Sequential edits to a nanobody against a PD-(D/E)XK nuclease family protein from Spiroplasma

The target is a PD-(D/E)XK nuclease family protein from Spiroplasma, and the sequence shown may be one domain of it. Every structure below, and every gain, loss or neutral result, is a computational estimate and not a measurement. Residues are numbered sequentially along each chain as shown, not by an antibody scheme.

Target sequence: MKSLTNNINYSYCKKSLIFLKEKFKDKNNYEFIIEKPITDTLVAGTPDLVYLDKKENKYYLVDYKTYACIDDDKLKRIKLQLTAYYCMLLENGITPSYKTYVYLTNKNSQQEIKIEITHELIIEWMNAKTKYFKGENKNENK
Starting nanobody sequence: DVQLQASGGGSVQAGGSLRLSCVASQNISRFFAMGWYRQVPGSQRERVALIMPSYAKYAGSVEGRFTISRDNAKNSIYLQMNNLKPEDSAVYYCRADYYRPYWGQGTQVTVSS

The two are predicted to dock like this:
């Protein structure tokens, strides 16, 4: 638990960290960035977990959910959320792996879902972000 | 993989202008982001400009003086640098982000007072 800092989600993250403990046996190879706020010019967000694999020199985005199942609407929202964080990291000079992960934890199981960031998702996120800020600030142009 | 070739550096007096070019070996319309970075010996590379599919972003020290642009037909990005100052002297690198980062070789910009 030493690398977890989000008290509200600590019990869910604790179970997920126990599951991941075996995956990350060589702790010196990894750096975990838990619930660190990131921003870009227009938005801010806090990814559940970003970790660095030091041998690969590559950052990975991880999100935790407690859903019993994921329908298409939830999946699209998760994809856009991860894409937003991906783009925020790009704006901060960090290029994470386009392979991101969602860990679903419920009473009886944990599941890992791989979500790949694509150019289409980036365009969808940028369009959504532009539409939101143009609706809020009608004089902003770039 | 992606190969990037930066050019357009040179020497110029303070107040002058330069235009940097970066040509990519692939169609840049598919890239996630592109940008220009600069580095002075003994320091880390700093980003001076970023271009995303729908907007551009600048470091505060160059805002209003530098303009990043993109020409998809020529697979190129540019950095128009106006009102140059001695502190803008650096090696300038272009970068592309497509599933992983790619860097071009640097081009030297030297601004004399």
């Amino acid at each position: 638990m030493k690398s977890l800092t989000n008290n509200i989600n600590y019990s869910y993250c604790k179970k997920s960290l126990i599951f991941l403990k075996e995956k990350f046996k060589d702790k010196n190879n990894y750096e975990f960035i838990i619930e660190k706020p990131i921003t870009d010019t227009l938005v801010a967000g806090t990814p559940d977990l970003v970790y660095l694999d030091k041998k690969e020199n590559k950052y990975y985005l991880v999100d935790y959910k407690t859903y019993a199942c994921i329908d298409d609407d939830k999946l699209k929202r998760i994809k856009l959320q991860l894409t937003a964080y991906y783009c925020m990291l790009l704006e901060n000079g960090i290029t994470p792996s386009y392979k991101t992960y969602v860990y679903l934890t419920n009473k009886n199981s944990q599941q890992e879902i791989k979500i790949e960031i694509t150019h289409e998702l980036i365009i969808e996120w940028m369009n959504a972000k532009t539409k939101y800020f143009k609706g809020e600030n009608k004089n902003e142009n770039k | 993989d992606v190969q990037l070739q930066a050019s357009g550096g040179g020497s110029v007096q303070a107040g002058g202008s330069l235009r940097l070019s970066c040509v990519a070996s692939q169609n840049i319309s598919r890239f996630f982001a592109m940008g220009w970075y600069r580095q002075v010996p003994g320091s880390q590379r700093e980003r001076v400009a970023l271009i995303m599919p729908s907007y551009a972003k600048y470091a505060g020290s160059v805002e209003g003086r530098f303009t990043i642009s993109r020409d998809n037909a020529k697979n190129s990005i540019y950095l128009q640098m106006n009102n140059l100052k001695p502190e803008d002297s650096a090696v300038y690198y272009c970068r592309a982000d497509y599933y992983r980062p790619y860097w071009g070789q640097g081009t030297q910009v030297t601004v004399s007072s």

The first variant, S29T + P53E, comes out behind the starting design in the prediction, so the starting design stays the running best. S29 lies in CDR1 and makes a hydrogen bond from its backbone to target H119. P53, in CDR2, rests against I122 and I123 on a target helix. The model does not place the variant reliably, so its new contacts cannot be read. A plausible cost is the charge that glutamate brings to a spot where proline met two greasy isoleucines, though the pair does not separate the two edits.

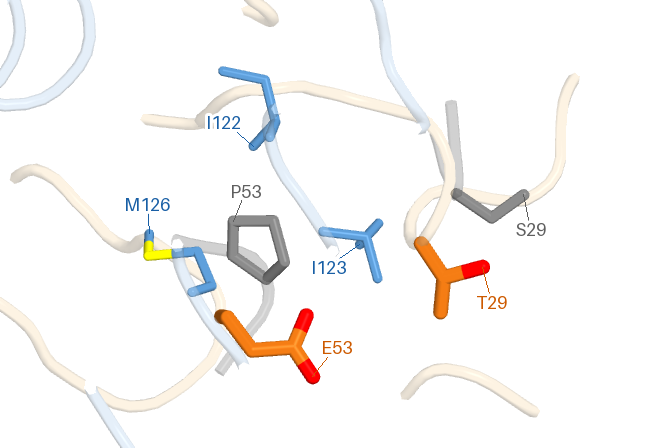
Close-up of P53E and S29T near target residues I122, I123 and M126, with the old side chains in gray, the new ones in orange and the target's residues in blue. In every panel, a dashed line is a polar contact in that particular model; the discussion ignores those that don't recur across predictions.

P53E + R100F keeps the glutamate and pairs it with an edit in CDR3. This variant also comes out behind in the prediction, and the running best does not change. R100 has no lasting contact with the target in the starting design, so replacing it gives up little that is visible. The predicted pose is again too uncertain to show what F100 does. The charge at position 53 may contribute here too, but the result says little about phenylalanine at position 100.

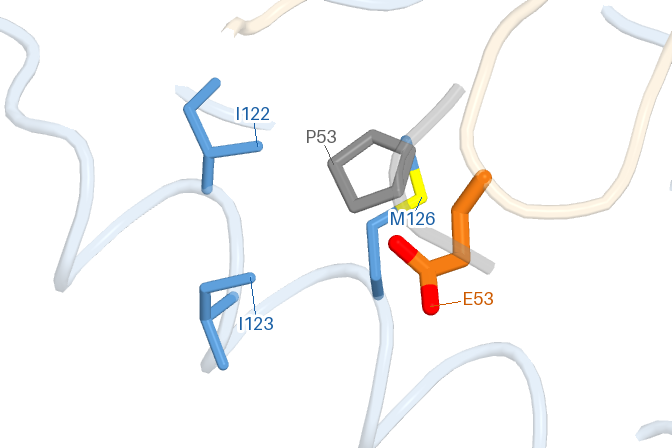
Close-up of P53E near target residues I122, I123 and M126.

Next comes S29H + A33F, two CDR1 edits, and the prediction puts it behind the running best, which is kept. The bond from S29 to H119 comes from the backbone, so a new side chain need not remove it. A33 is small and only grazes target L90. Phenylalanine is much bulkier, and a lack of room for it is one possible reason for the loss. With no dependable pose for the variant, that remains a guess.

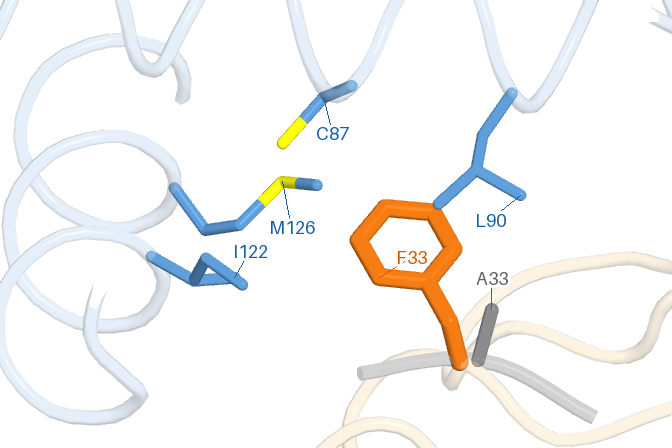
Close-up of A33F near target residues C87, L90, I122 and M126.

With A56I + K57L, the changes fall on neighboring CDR2 residues. The variant comes out behind in the prediction and is not carried forward. A56 has no steady contact with the target, whereas K57 forms a salt bridge with E91, a helix residue. Leucine has no charge and cannot keep that salt bridge, which is the likeliest explanation the contacts offer. The variant's own pose is not settled enough to confirm it.

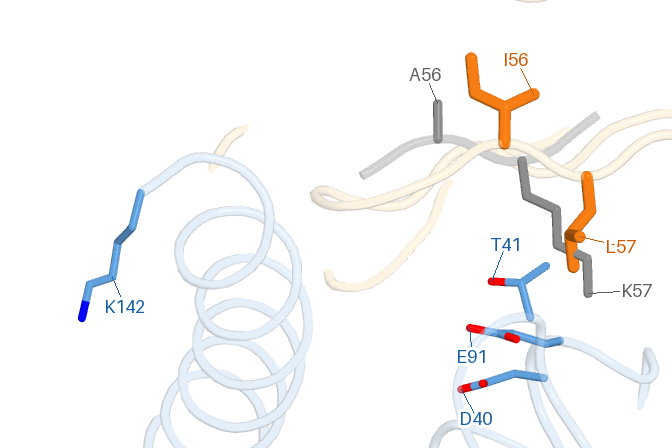
Close-up of K57L and A56I near target residues D40, T41, E91 and K142.

F31Y + S54K is the next variant, and it too comes out behind the running best in the prediction. The starting design remains in place. Both original residues sit at the edge of the contact: F31 in CDR1 brushes H119, and S54 in CDR2 brushes M126 and T130. Neither has much to lose, and the new side chains cannot be placed with confidence. The contacts therefore do not explain the result.

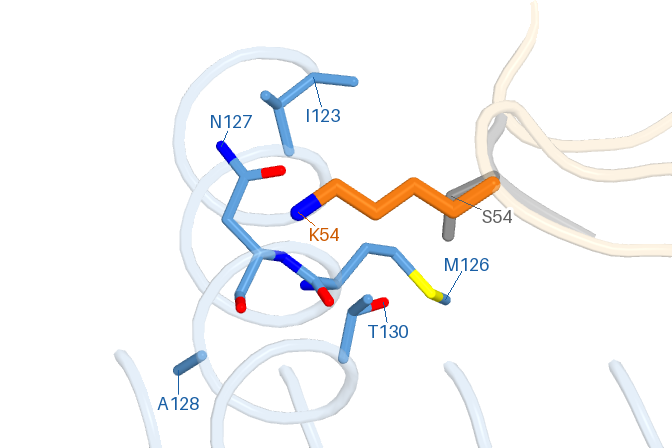
Close-up of S54K, with the variant laid onto the earlier design's pose, near target residues I123, M126, N127, A128 and T130.

In P53G + Y99W, one edit is in CDR2 and the other in CDR3. The variant comes out behind in the prediction, leaving the running best as it was. Glycine has no side chain with which to cover I122 and I123, so lost nonpolar contact is a reasonable inference. At position 99, tyrosine packs against the target's own Y98, and tryptophan is a larger aromatic in its place. How it sits is unclear, because the model gives no firm pose.

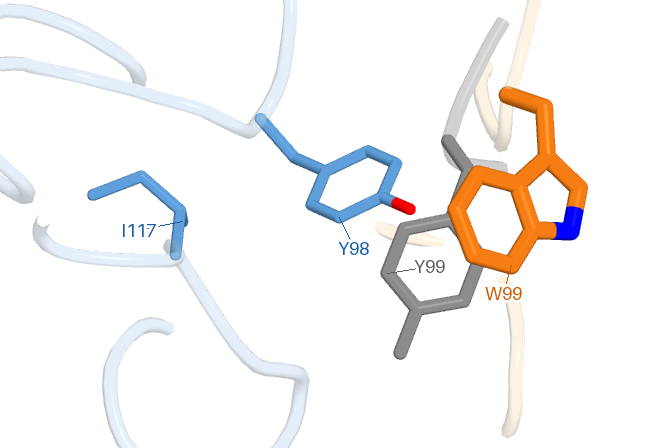
Close-up of Y99W near target residues Y98 and I117.

Y98F + Y99D changes two adjacent CDR3 residues. It comes out far ahead in the prediction and becomes the new running best. The binder's Y98 has no steady contact beforehand, while F98 packs against target Y98. D99 gives up tyrosine's ring but gains a salt bridge with K58, a hydrogen bond to S97 and another to the backbone of target Y98. Opposite charges meeting at K58 probably help. In CDR1, R30 and F31 now also make backbone hydrogen bonds to H119, and F32 reaches I117. Against this, R47 loses a hydrogen bond to the backbone of L90, and P53 loses its contact with I123. The two edits arrive together, so their shares cannot be divided.

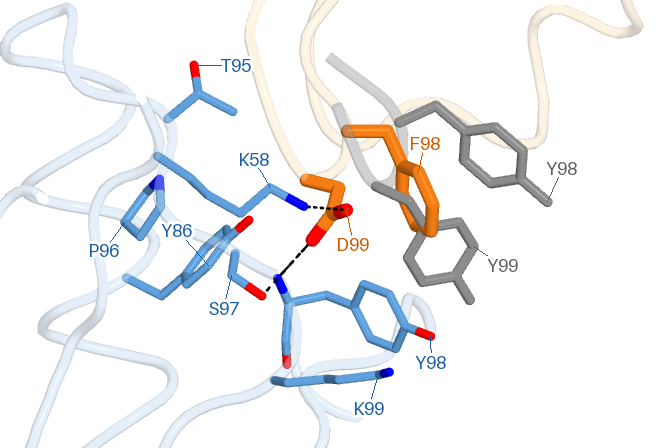
Close-up of Y99D and Y98F near target residues K58, Y86, T95, P96, S97, Y98 and K99.

R30S + D99Y puts tyrosine back at position 99 and also alters CDR1. The prediction places this variant far behind, and the running best keeps R30 and D99. Tyrosine has no negative charge with which to hold K58, so losing that salt bridge is the likely cost. R30 contributes a backbone hydrogen bond to H119, which serine could in principle still make. The variant has no trustworthy pose, and R30S may account for part of the drop.

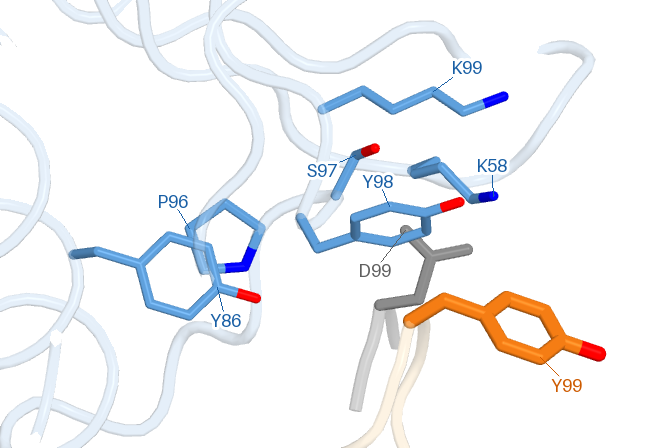
Close-up of D99Y, with the variant laid onto the earlier design's pose, near target residues K58, Y86, P96, S97, Y98 and K99.

F31I + Y55F comes out behind the running best in the prediction and is set aside, this time with contacts that can be read. F55 still packs against E91 and M126 but lacks the hydroxyl, and the hydrogen bond to E91 is gone. In CDR1, I31 has no lasting contact, and the backbone hydrogen bonds from S29, R30 and F31 to H119 all disappear. F32 also leaves target Y98. New packing by A33 on L90, P53 on H119 and D99 on K58 does not offset this in the prediction. Fewer polar contacts are the probable reason, with no way to rank the two edits.

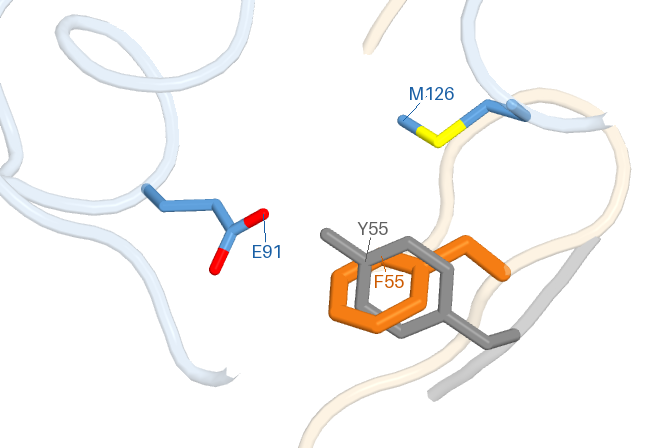
Close-up of Y55F near target residues E91 and M126.

A56L + R100F joins a CDR2 edit to a CDR3 edit. This variant comes out ahead in the prediction and is carried forward as the running best. L56 makes no steady contact with the target, just as A56 made none. R100 only skims T95, whereas F100 packs against N57 on a target strand, and P53 regains I123. The added packing from F100 is the visible candidate for the gain, but A56L is not excluded. R100F trailed earlier beside P53E, in a design with a different CDR3, so its value may depend on its surroundings.

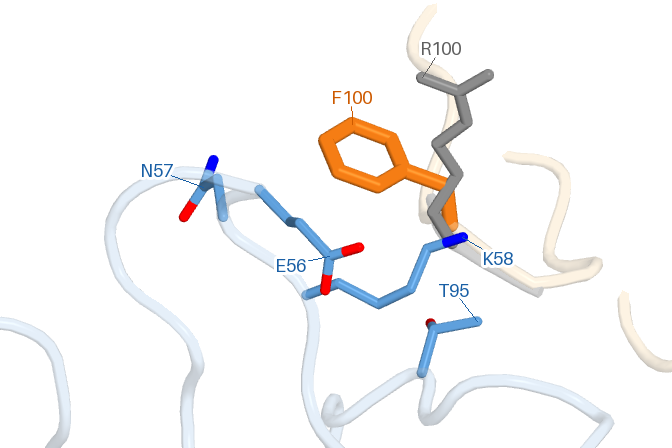
Close-up of R100F near target residues E56, N57, K58 and T95.

With D97Y + F100N, both edits fall in CDR3, and the variant comes out far behind in the prediction. The running best retains D97 and F100. Y97 still packs against L90 and T95 and hydrogen-bonds to the backbone of T95 and P96, so position 97 itself stays engaged. N100, small and polar, has only a glancing contact with K58 in place of the packing on N57. R95 also loses its hydrogen bonds to T95 and to the backbone of G93. The loss of these CDR3 contacts fits the drop, whichever edit drives it.

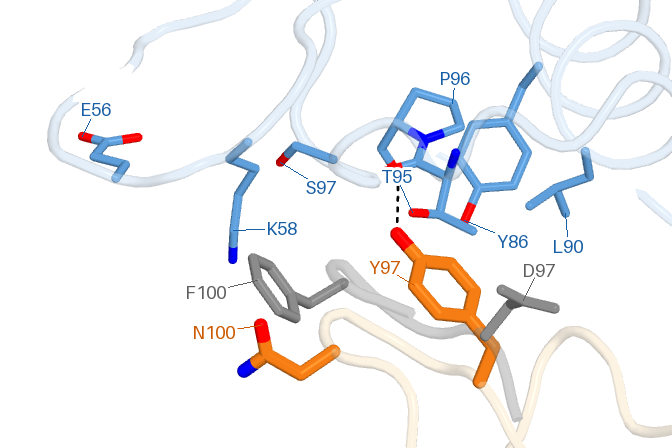
Close-up of D97Y and F100N near target residues E56, K58, Y86, L90, T95, P96 and S97.

S29T + P53E returns, now on the improved design, and comes out level with the running best in the prediction. It is not adopted. T29 keeps the backbone hydrogen bond to H119. E53 leaves I122 but still packs against I123 and gains a hydrogen bond to H119, while M52 picks up I122 and F31 loses its backbone bond to H119. Gains and losses appear to balance. The same pair trailed on the starting design, so glutamate at position 53 is not a fixed penalty.

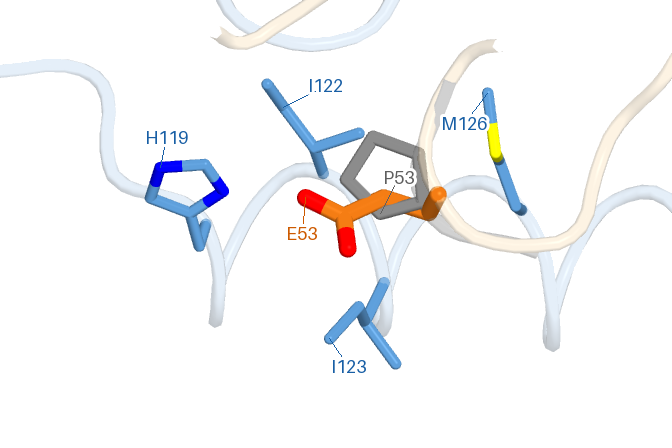
Close-up of P53E near target residues H119, I122, I123 and M126.

P53L + R95P comes out far behind in the prediction, and the running best stands. Leucine is nonpolar, as proline is, and so is not an obvious mismatch for I122 and I123. R95, in CDR3, hydrogen-bonds to T95 and to the backbone of G93, and proline's side chain can do neither. That makes R95P the more readily explained loss. Without a reliable pose or a single-edit variant, it stays an inference.

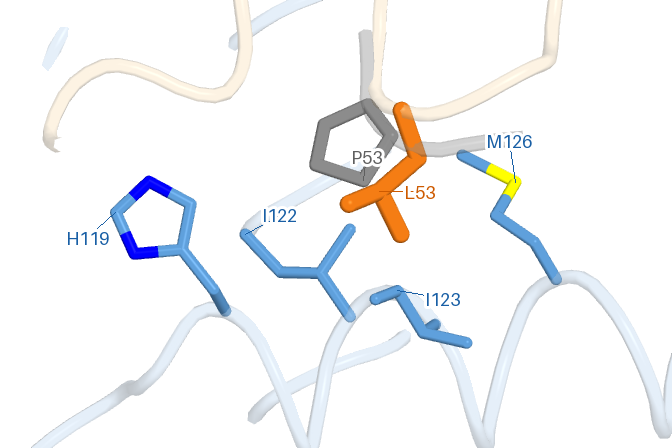
Close-up of P53L, with the variant laid onto the earlier design's pose, near target residues H119, I122, I123 and M126.

F31Q + K57P also lands far behind the running best in the prediction, so F31 and K57 are kept. K57 holds E91 through a salt bridge and also hydrogen-bonds to T41. Proline has no charge to offer E91, which probably costs the design, as it may have with leucine at the same position. F31 supplies a backbone hydrogen bond to H119, and whether glutamine preserves it cannot be told from so uncertain a pose.

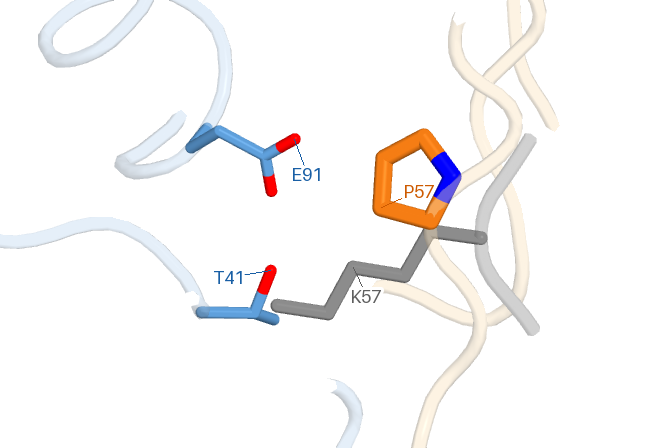
Close-up of K57P near target residues T41 and E91.

S29R + F32L, both in CDR1, comes out even with the running best in the prediction, which is retained. R29 keeps the backbone hydrogen bond to H119. L32 still packs against Y86, I117, T118 and I122, though it gives up target Y98 and H119. A33 now packs on L90, P53 on H119 and S54 on M126, while P101 loses T95. Leucine is nonpolar like phenylalanine, which may be why much of this contact survives.

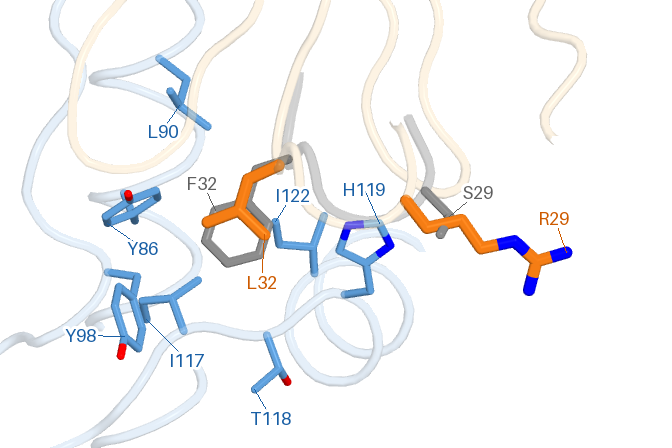
Close-up of F32L and S29R near target residues Y86, L90, Y98, I117, T118, H119 and I122.

R30T + Y55K comes out far behind in the prediction and leaves the running best unchanged. Y55 packs against E91 and M126 and hydrogen-bonds to both T41 and E91. Lysine could suit the charge of E91, but it lacks the aromatic ring, and that loss is the likelier problem. The backbone bond from R30 to H119 may or may not survive the change to threonine, since the model gives no clear placement.

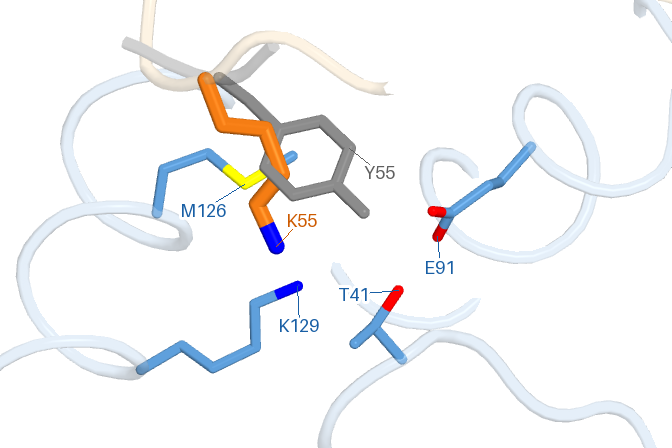
Close-up of Y55K, with the variant laid onto the earlier design's pose, near target residues T41, E91, M126 and K129.

The overall best is therefore the starting design with Y98F, Y99D, A56L and R100F. It comes out far ahead of the start in the prediction, with moderate confidence in its modelled interface.

Final nanobody sequence: DVQLQASGGGSVQAGGSLRLSCVASQNISRFFAMGWYRQVPGSQRERVALIMPSYLKYAGSVEGRFTISRDNAKNSIYLQMNNLKPEDSAVYYCRADFDFPYWGQGTQVTVSS

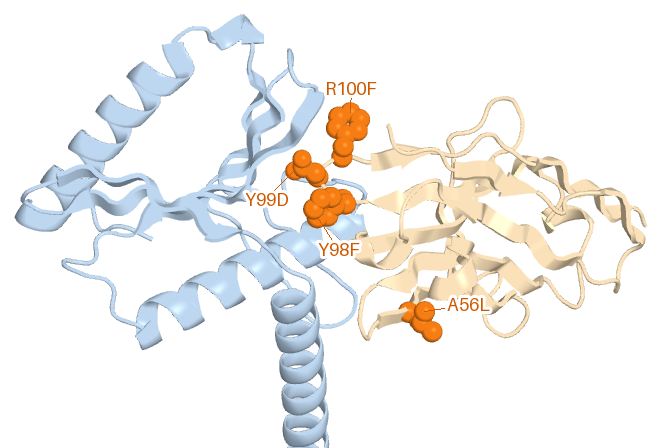
The whole final complex, with the target in pale blue, the binder in pale orange and the side chains that differ from the start as orange spheres.

The predictions favor a CDR3 that matches the target's mix of charge and aromatic surface. Position 99 has the strongest case: aspartate meets K58 and S97, while variants with tyrosine or tryptophan there trail. Phenylalanine suits position 98, against target Y98, and position 100, against N57, though the latter helped in only one of its two pairings. R95 and D97 are best kept for their polar contacts around G93 and T95.

In CDR2, E91 calls for a positive charge at position 57 and a tyrosine at 55, which also covers M126. Uncharged replacements for K57, and phenylalanine or lysine for Y55, all sit in trailing variants. Proline at 53 is the safest choice beside I122 and I123, although glutamate comes out level in the improved design. L56 touches nothing steadily, so its role is unresolved.

In CDR1, position 32 wants a large nonpolar side chain, and leucine can stand in for phenylalanine. Position 29 works through its backbone and tolerates threonine or arginine in the improved design. Changes at 30 and 31 appear only in trailing variants, so keeping R30 and F31 is prudent, but their partner edits may share the blame. The same caution applies to bulk at 33 and charge at 54. Above all, the predictions advise against giving up the charged partners of K58 and E91.